# Side-chain replacements in a nanobody against acylphosphatase

The starting design is a nanobody (VHH) of 122 residues, and the model finds no reliable way to seat it on its target, an acylphosphatase from Bacteroidota. All structures and binding outcomes here are computer predictions, not measurements.

Target sequence: MGLLSLFRRVKRMVTPVVPHPDHLHYSIHIRGRVQGVWFRSSAAKKARELNLKGFIRHNHYDSLQIEVEGQKEDLEAFIDWCKEGPPLAKVEDLTVEPGALQGYKGFVIQ

Starting nanobody: QVQLVESGGGLVQAGGSLRLSCAASGRTFSRASMGWFRQAPGKERDIVAAISSNGGSTYYADSVKGRFTISRDNAKNTVYLQMNSLKPEDTAVYYCNANWVDSYTGLDKESWGQGTQVTVSS

The two are predicted to dock like this:
Amino acid sequence: MGLLSLFRRVKRMVTPVVPHPDHLHYSIHIRGRVQGVWFRSSAAKKARELNLKGFIRHNHYDSLQIEVEGQKEDLEAFIDWCKEGPPLAKVEDLTVEPGALQGYKGFVIQ
Amino acid sequence: QVQLVESGGGLVQAGGSLRLSCAASGRTFSRASMGWFRQAPGKERDIVAAISSNGGSTYYADSVKGRFTISRDNAKNTVYLQMNSLKPEDTAVYYCNANWVDSYTGLDKESWGQGTQVTVSS
Repeated sequence: MGLLSLFRRVKRMVTPVVPHPDHLHYSIHIRGRVQGVWFRSSAAKKARELNLKGFIRHNHYDSLQIEVEGQKEDLEAFIDWCKEGPPLAKVEDLTVEPGALQGYKGFVIQ
Repeated sequence: QVQLVESGGGLVQAGGSLRLSCAASGRTFSRASMGWFRQAPGKERDIVAAISSNGGSTYYADSVKGRFTISRDNAKNTVYLQMNSLKPEDTAVYYCNANWVDSYTGLDKESWGQGTQVTVSS
């Protein structure tokens, strides 16, 4: 039991997030008339229904940012919902980019 | 800040009508989108109807379309829900909600009323 073995034991006590084959991360940017229409709360409800984790926040302009993780099919359903948004919203632009998994524990409004 | 107080709930027979009112206090009412939501026992709170700040756009859930009418009177700081042809499945606590962009922070704000019970008997 050498000194290097002790260092390996300490490192192995930290368990990283282990990705699943179809567990993905998307960054979603939404622009339009999307503030003051319950977009953040509606998106959080939809994400939780689809068992997605992440967060939604306003940008300081007429836009929203979503960071979201989960199964590919559920992510695709969520993105399709975001194209319309909640009642009274008008989504004018939506872009989606893949990103690295962050290991979010729930879906929160920031 | 805005405070919301619902009224007009009660017990009514199926086929009957009720008119809910939501009185708002505070200066932000005219800039707020207003919504009526309902929650039946053991269920999540769901949107029923919504109206934009200037009254130019409205929304109705499919389950109430053609039976309920949302309106607002910005001079009285009040939003209304006229509920006609009521059904037992309309039984719920009805909540008023205001949603606006805070001019100081630029962030969405919302406020909920305390709720008013609507009970529709068969």

Residues are numbered sequentially along each chain, not by an antibody scheme. Each candidate is compared with the parent sequence, the best design up to that point.

## D102Y

With D102Y, binding is predicted to weaken. The replacement trades a small acidic side chain in the nanobody's CDR3 for an aromatic ring. Neither version settles convincingly on the target, so there are no dependable contacts to explain the difference. The starting design remains the parent.

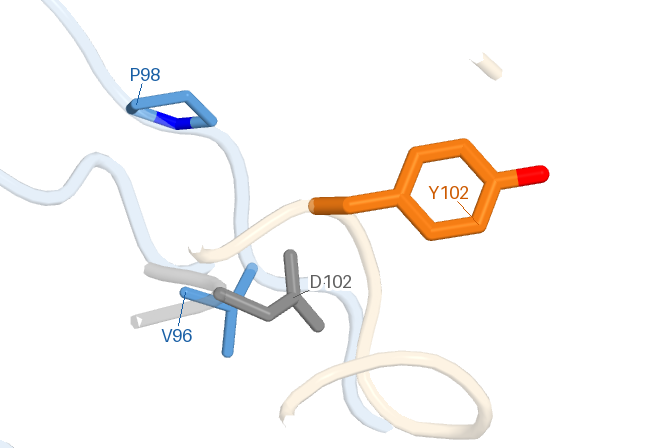
D102Y near target Val96 and Pro98, with the old binder laid onto the new pose; in close-ups the old side chain is gray, the new one orange and the target blue. Each close-up shows one of several predicted models, with close polar atoms joined by dashes; the description keeps to bonds found in a majority of the models.

## N99D, W100G and V101I

The verdict on N99D, W100G and V101I together is a predicted gain, and a defined pose emerges. In CDR3, Asp99 lies against target Gly36 and Trp38, hydrogen-bonds to the backbone of Val37 and Trp38, and forms a salt bridge with Arg40. The nanobody's Gly100 bonds to Arg40 through its backbone, while Ile101 only grazes target His58.

A carboxylate suits a loop that offers backbone NH groups beside a positive charge, although this candidate alone cannot apportion the credit. All three replacements are carried forward.

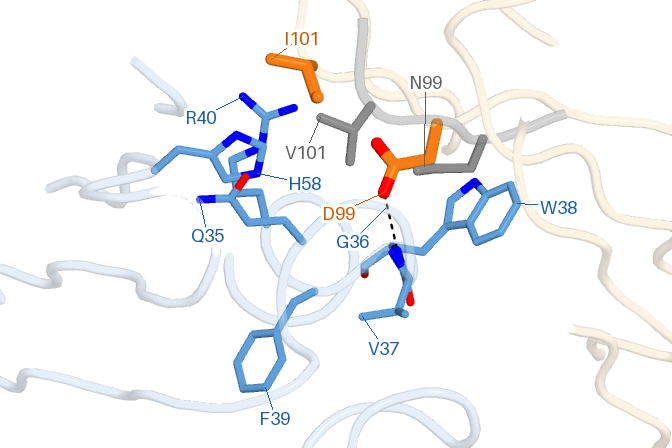
N99D and V101I beside target residues Gln35 to Arg40 and His58.

## D99N

D99N gives what is expected to be a far worse binder. Restoring asparagine while keeping Gly100 and Ile101 leaves no trustworthy pose, where Asp99 had engaged the target's backbone and Arg40. The two side chains are nearly the same size, which points to the carboxylate's charge and hydrogen bonding as the important features. Asp99 stays.

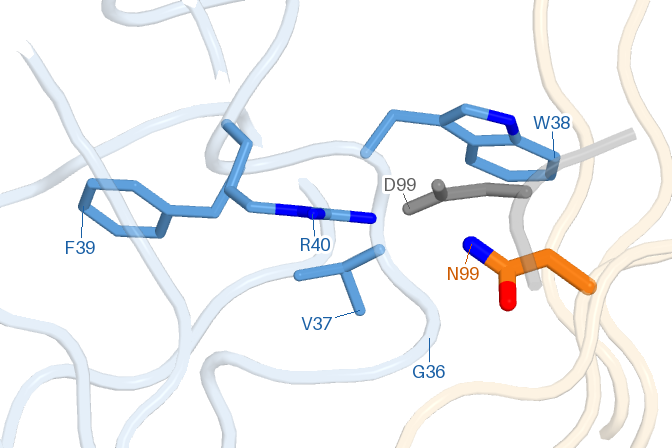
D99N with target Gly36, Val37, Trp38, Phe39 and Arg40.

## A98F

With A98F, modelled binding declines. Ala98 in CDR3 makes only slight contact with target Trp38, and with phenylalanine there the placement becomes uncertain. A large ring may crowd the tryptophan or disturb the nanobody's neighbouring Asp99. The parent keeps alanine.

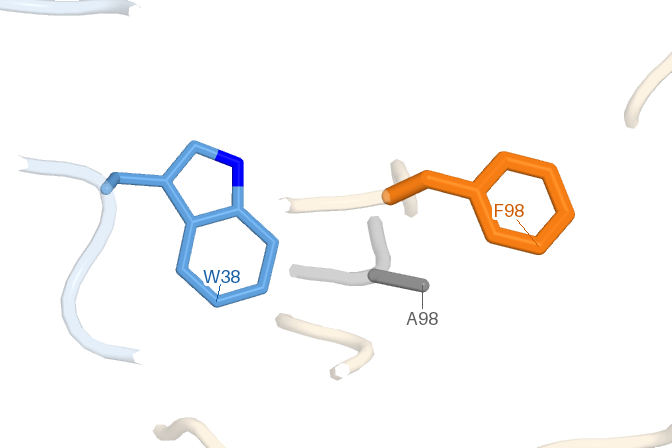
A98F beside target Trp38.

## L107A

The predicted verdict on L107A is roughly neutral. Neither leucine nor alanine at this CDR3 position keeps a consistent contact with the target, so shortening the side chain appears to cost little in this parent. It brings no clear advantage either, and Leu107 is retained.

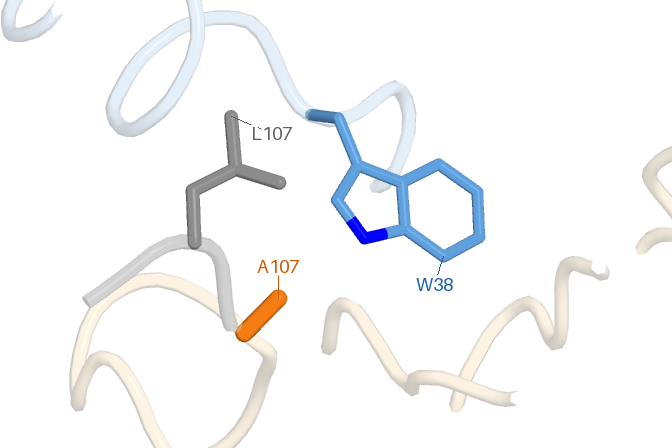
L107A and target Trp38, with the old binder laid onto the new pose.

## A50N

A50N probably makes a worse binder, according to the model. Ala50 in CDR2 rests against target Trp38, whereas the asparagine candidate has no reliable pose. A methyl group fits easily beside an indole ring, and a larger, polar amide may lack both room and hydrogen-bond partners. The replacement is dropped.

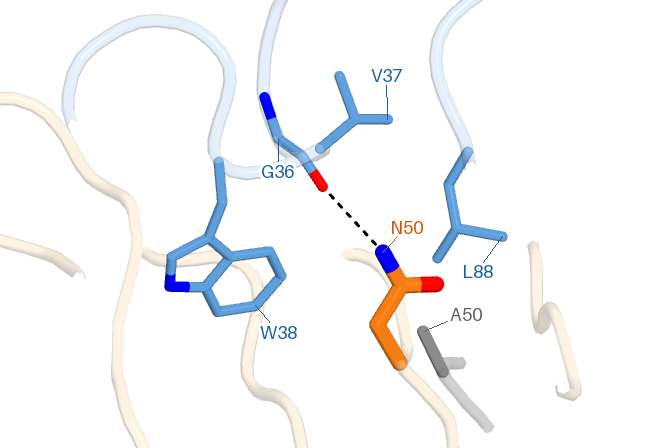
A50N with target Gly36, Val37, Trp38 and Leu88.

## M34T

With M34T, predicted binding improves. Methionine and threonine at this CDR1 position both only brush target Trp38, and the new contacts arise elsewhere. The nanobody's Ser33 gains a backbone-to-backbone hydrogen bond with target Gly36, and Asp99 now packs against Val37.

Position 34 usually points into a nanobody's core, so the shorter, branched threonine may act indirectly by adjusting how CDR1 meets the target. Thr34 joins the parent sequence.

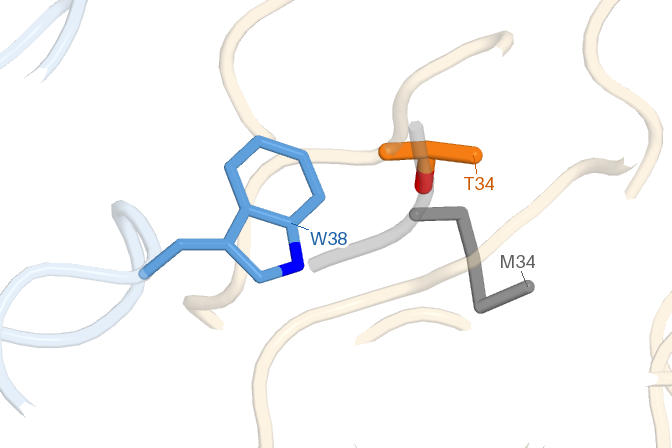
M34T near target Trp38.

## G55Q

For G55Q, the computed verdict is a loss. Neither residue at this CDR2 position contacts the target consistently, yet the bond between Ser33 and target Gly36 disappears, as does the packing of Asp99 against Val37. The nanobody's Glu44 also comes close to target Glu49, a pairing of like charges. Glycine may permit a turn that glutamine strains, with effects across the interface. Gly55 is kept.

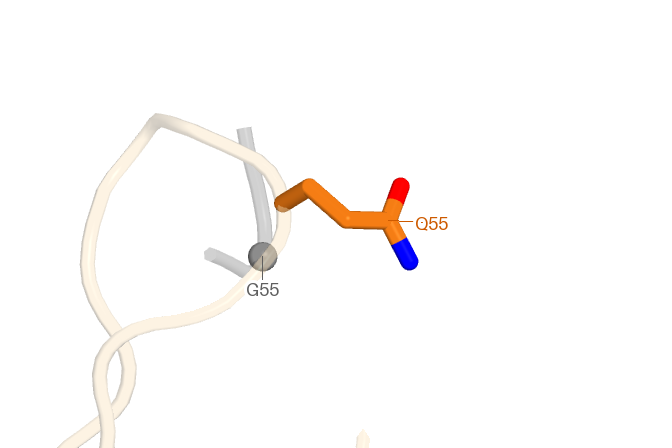
G55Q, with no target residue close enough to be drawn.

## N97A

N97A is likely a weaker binder in the prediction. Asn97 in CDR3 hydrogen-bonds to target Trp38, which alanine hardly reaches. The backbone bond to target Arg40 from Gly100 is also lost, and one from the nanobody's Asp108 appears instead. That exchange does not seem to make up for removing the tryptophan's polar partner, and Asn97 remains.

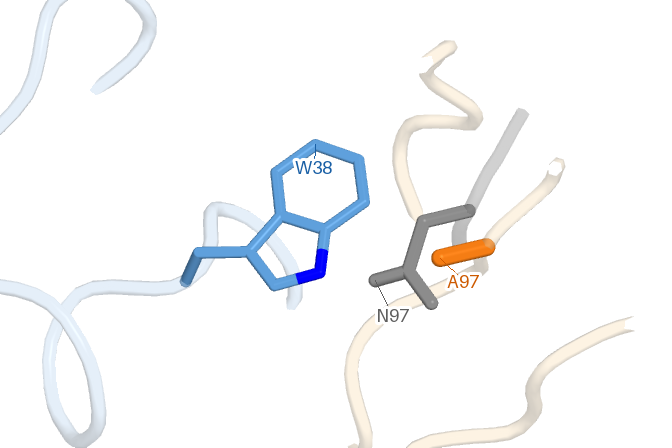
N97A beside target Trp38.

## G35W, N97L and D99Y

With G35W, N97L and D99Y together, predicted binding weakens sharply, and no credible pose remains. In the parent, Gly35 of CDR1 lightly touches target Trp38, Asn97 hydrogen-bonds to it, and Asp99 bonds to the backbone of Gly36, Val37 and Trp38. The candidate removes both polar side chains and adds bulk around the same loop. Any of these changes could be responsible, and none is adopted.

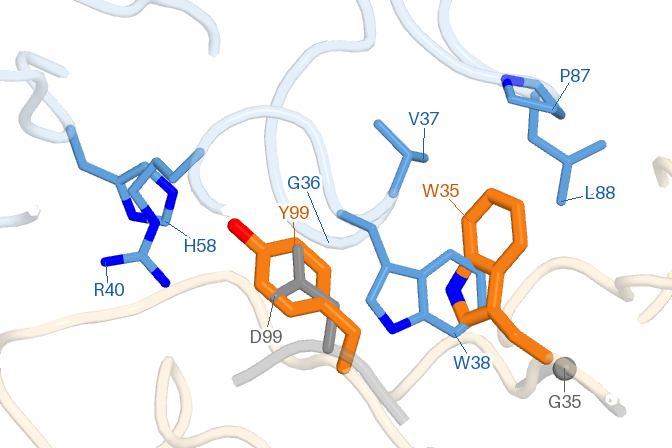
D99Y and G35W near target Gly36, Val37, Trp38 and Arg40, with the variant laid onto the earlier design's pose.

## D99N in the Thr34 parent

The verdict on D99N in this parent is a large predicted loss. Asp99 nestles against target Gly36, Val37 and Trp38 and bonds to their backbone, while Asn99 leaves the complex poorly defined. This parent shows no steady salt bridge from Asp99 to Arg40, so that pairing is unlikely to be the whole explanation. A charged carboxylate probably accepts backbone hydrogen bonds better than a neutral amide does. The parent is unchanged.

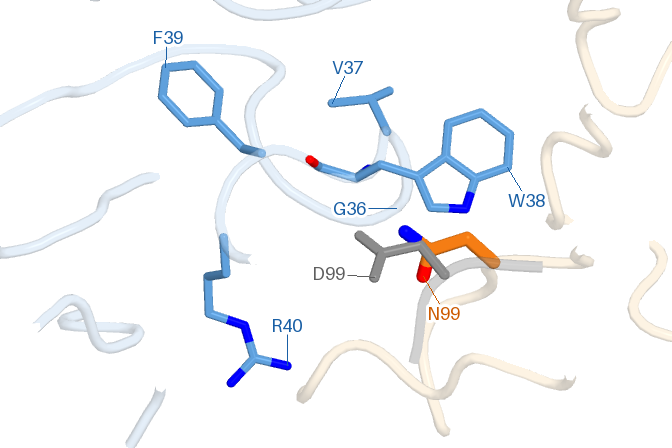
D99N with target residues Gly36 to Arg40.

## D99F

D99F is modelled as a much poorer binder. The aspartate's contacts with target Gly36, Val37 and Trp38 give way to an unsettled pose. Phenylalanine might seem a natural neighbour for valine and tryptophan, but this position addresses their backbone, whose NH groups a phenyl ring cannot satisfy as a carboxylate can. Aspartate is retained.

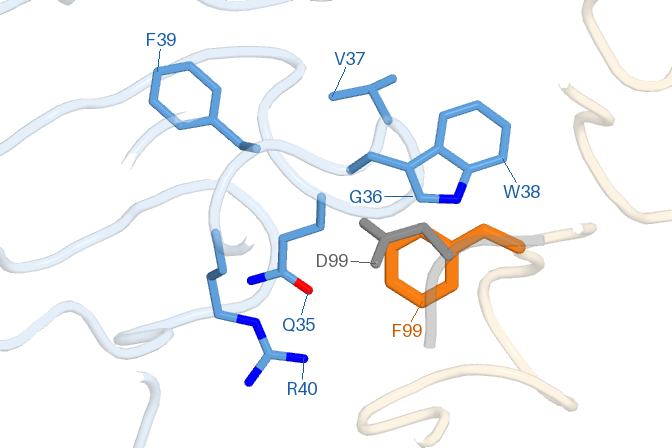
D99F with target residues Gln35 to Arg40.

## S33F, G35D and Y59W

With S33F, G35D and Y59W, computed binding falls steeply, and the model can no longer place the nanobody with confidence. In the parent, Ser33 bonds to target Gly36 and lies against Trp38, Gly35 skims Trp38, and Tyr59 in CDR2 rests on target Pro87 and Leu88. Every replacement is larger, and one puts a charge near the indole. Crowding is plausible, but the effects cannot be separated. All three are discarded.

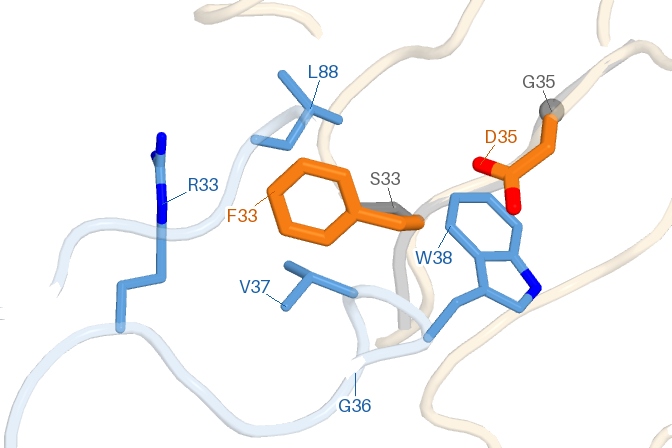
S33F and G35D near target Arg33, Gly36, Val37, Trp38 and Leu88, with the variant laid onto the earlier design's pose.

## S33A

For S33A, the prediction is a gain. Like serine, alanine at this CDR1 position makes the backbone bond to target Gly36 and packs against Trp38, so neither contact needs the hydroxyl. Elsewhere, Asp99 loses its packing against target Val37. The contacts do not account for the improvement, though a small nonpolar group may be easier to bury beside the indole. Ala33 is carried forward.

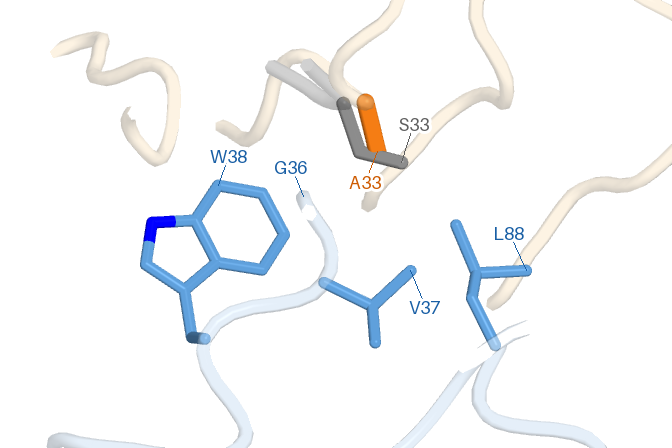
S33A with target Gly36, Val37, Trp38 and Leu88.

## K109L

K109L is expected to bind less well. Neither lysine nor leucine at this CDR3 position holds a contact with the target, but nearby residues let go. The nanobody's Tyr104 leaves target Ile109, and Leu107, which in this parent lies against target Trp38 and Ser41, loses both contacts. A new hydrophobic side chain may change how CDR3 folds. Lys109 stays.

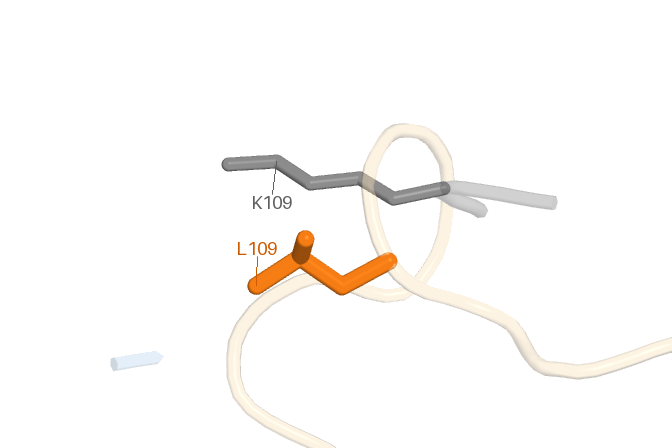
K109L, with the old binder laid onto the new pose and no target residue close enough to be drawn.

## D99N in the Ala33 parent

With D99N in this parent, predicted binding again drops markedly. Asp99 packs against target Gly36 and Trp38 and bonds to the backbone of Val37 and Trp38, whereas the asparagine candidate has no dependable placement. The gains in CDR1 evidently cannot stand in for the carboxylate, and Asp99 is kept.

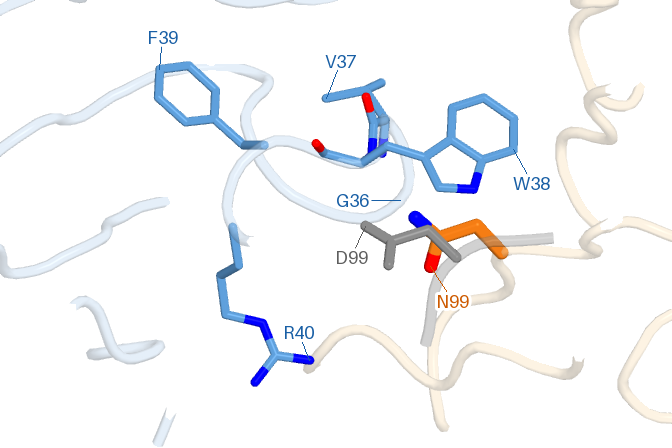
D99N beside target Gly36, Val37, Trp38, Phe39 and Arg40.

## S52Y

The modelled verdict on S52Y is a gain. Ser52 in CDR2 just reaches target Arg33 and Leu88, while tyrosine packs against Arg33 and Val37. Its ring offers a broad face to the long arginine side chain and the nonpolar valine, and probably fills space that serine leaves open. The candidate comes out ahead despite losing a backbone hydrogen bond from Ile101 to target His58, and Tyr52 is adopted.

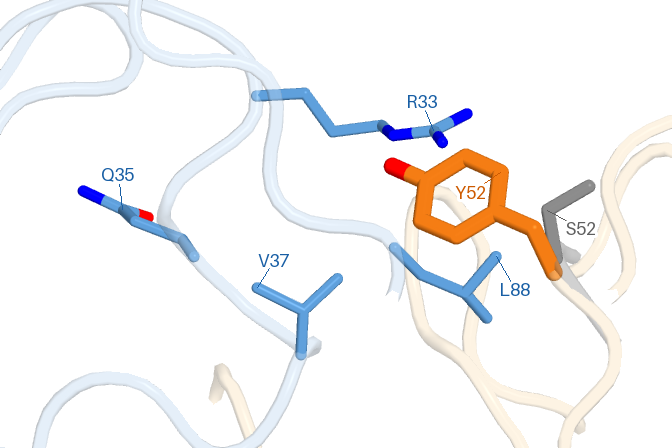
S52Y with target Arg33, Gln35, Val37 and Leu88.

## The final design

The best design overall carries S33A, M34T, S52Y, N99D, W100G and V101I. It is predicted to bind far better than the starting nanobody, with moderate confidence in the modelled interface.

Final nanobody: QVQLVESGGGLVQAGGSLRLSCAASGRTFSRAATGWFRQAPGKERDIVAAIYSNGGSTYYADSVKGRFTISRDNAKNTVYLQMNSLKPEDTAVYYCNADGIDSYTGLDKESWGQGTQVTVSS

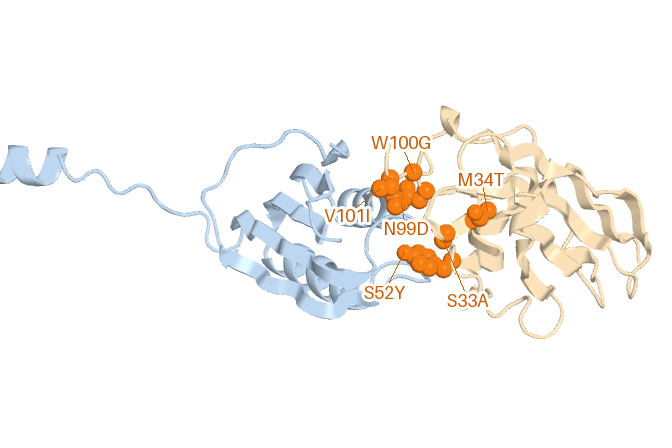
The whole final complex, with the target pale blue, the binder pale orange and the side chains that differ from the start as orange spheres.

## What this target wants from a binder

The predictions favor a binder built around the target loop from Gly36 to Trp38. The clearest requirement is aspartate at nanobody position 99, which in the final model bonds to the backbone of Val37 and Trp38 and forms a salt bridge with Arg40. Both asparagine and phenylalanine fare far worse there.

Around target Trp38, the preference is for small side chains and a well-placed polar partner. The nanobody's Ala33 and Ala50 pack against it alongside framework Phe37, and Asn97 supplies a hydrogen bond. Ala33 also bonds to target Gly36 through its backbone, an arrangement that threonine at position 34 seems to support.

Aromatic rings suit the flank of the site, where Tyr52 covers target Arg33 and Val37 and Tyr59 covers Pro87 and Leu88. The nanobody's Ser57 hydrogen-bonds to target Arg33 and its Glu44 pairs with target Lys45, although neither was tested by replacement.

The predictions argue against giving up the carboxylate at 99 or the amide at 97, and against larger side chains such as asparagine at 50 or phenylalanine at 98. They also favor keeping Gly55 and Lys109, which make no steady contact with the target but may help shape the loops that do.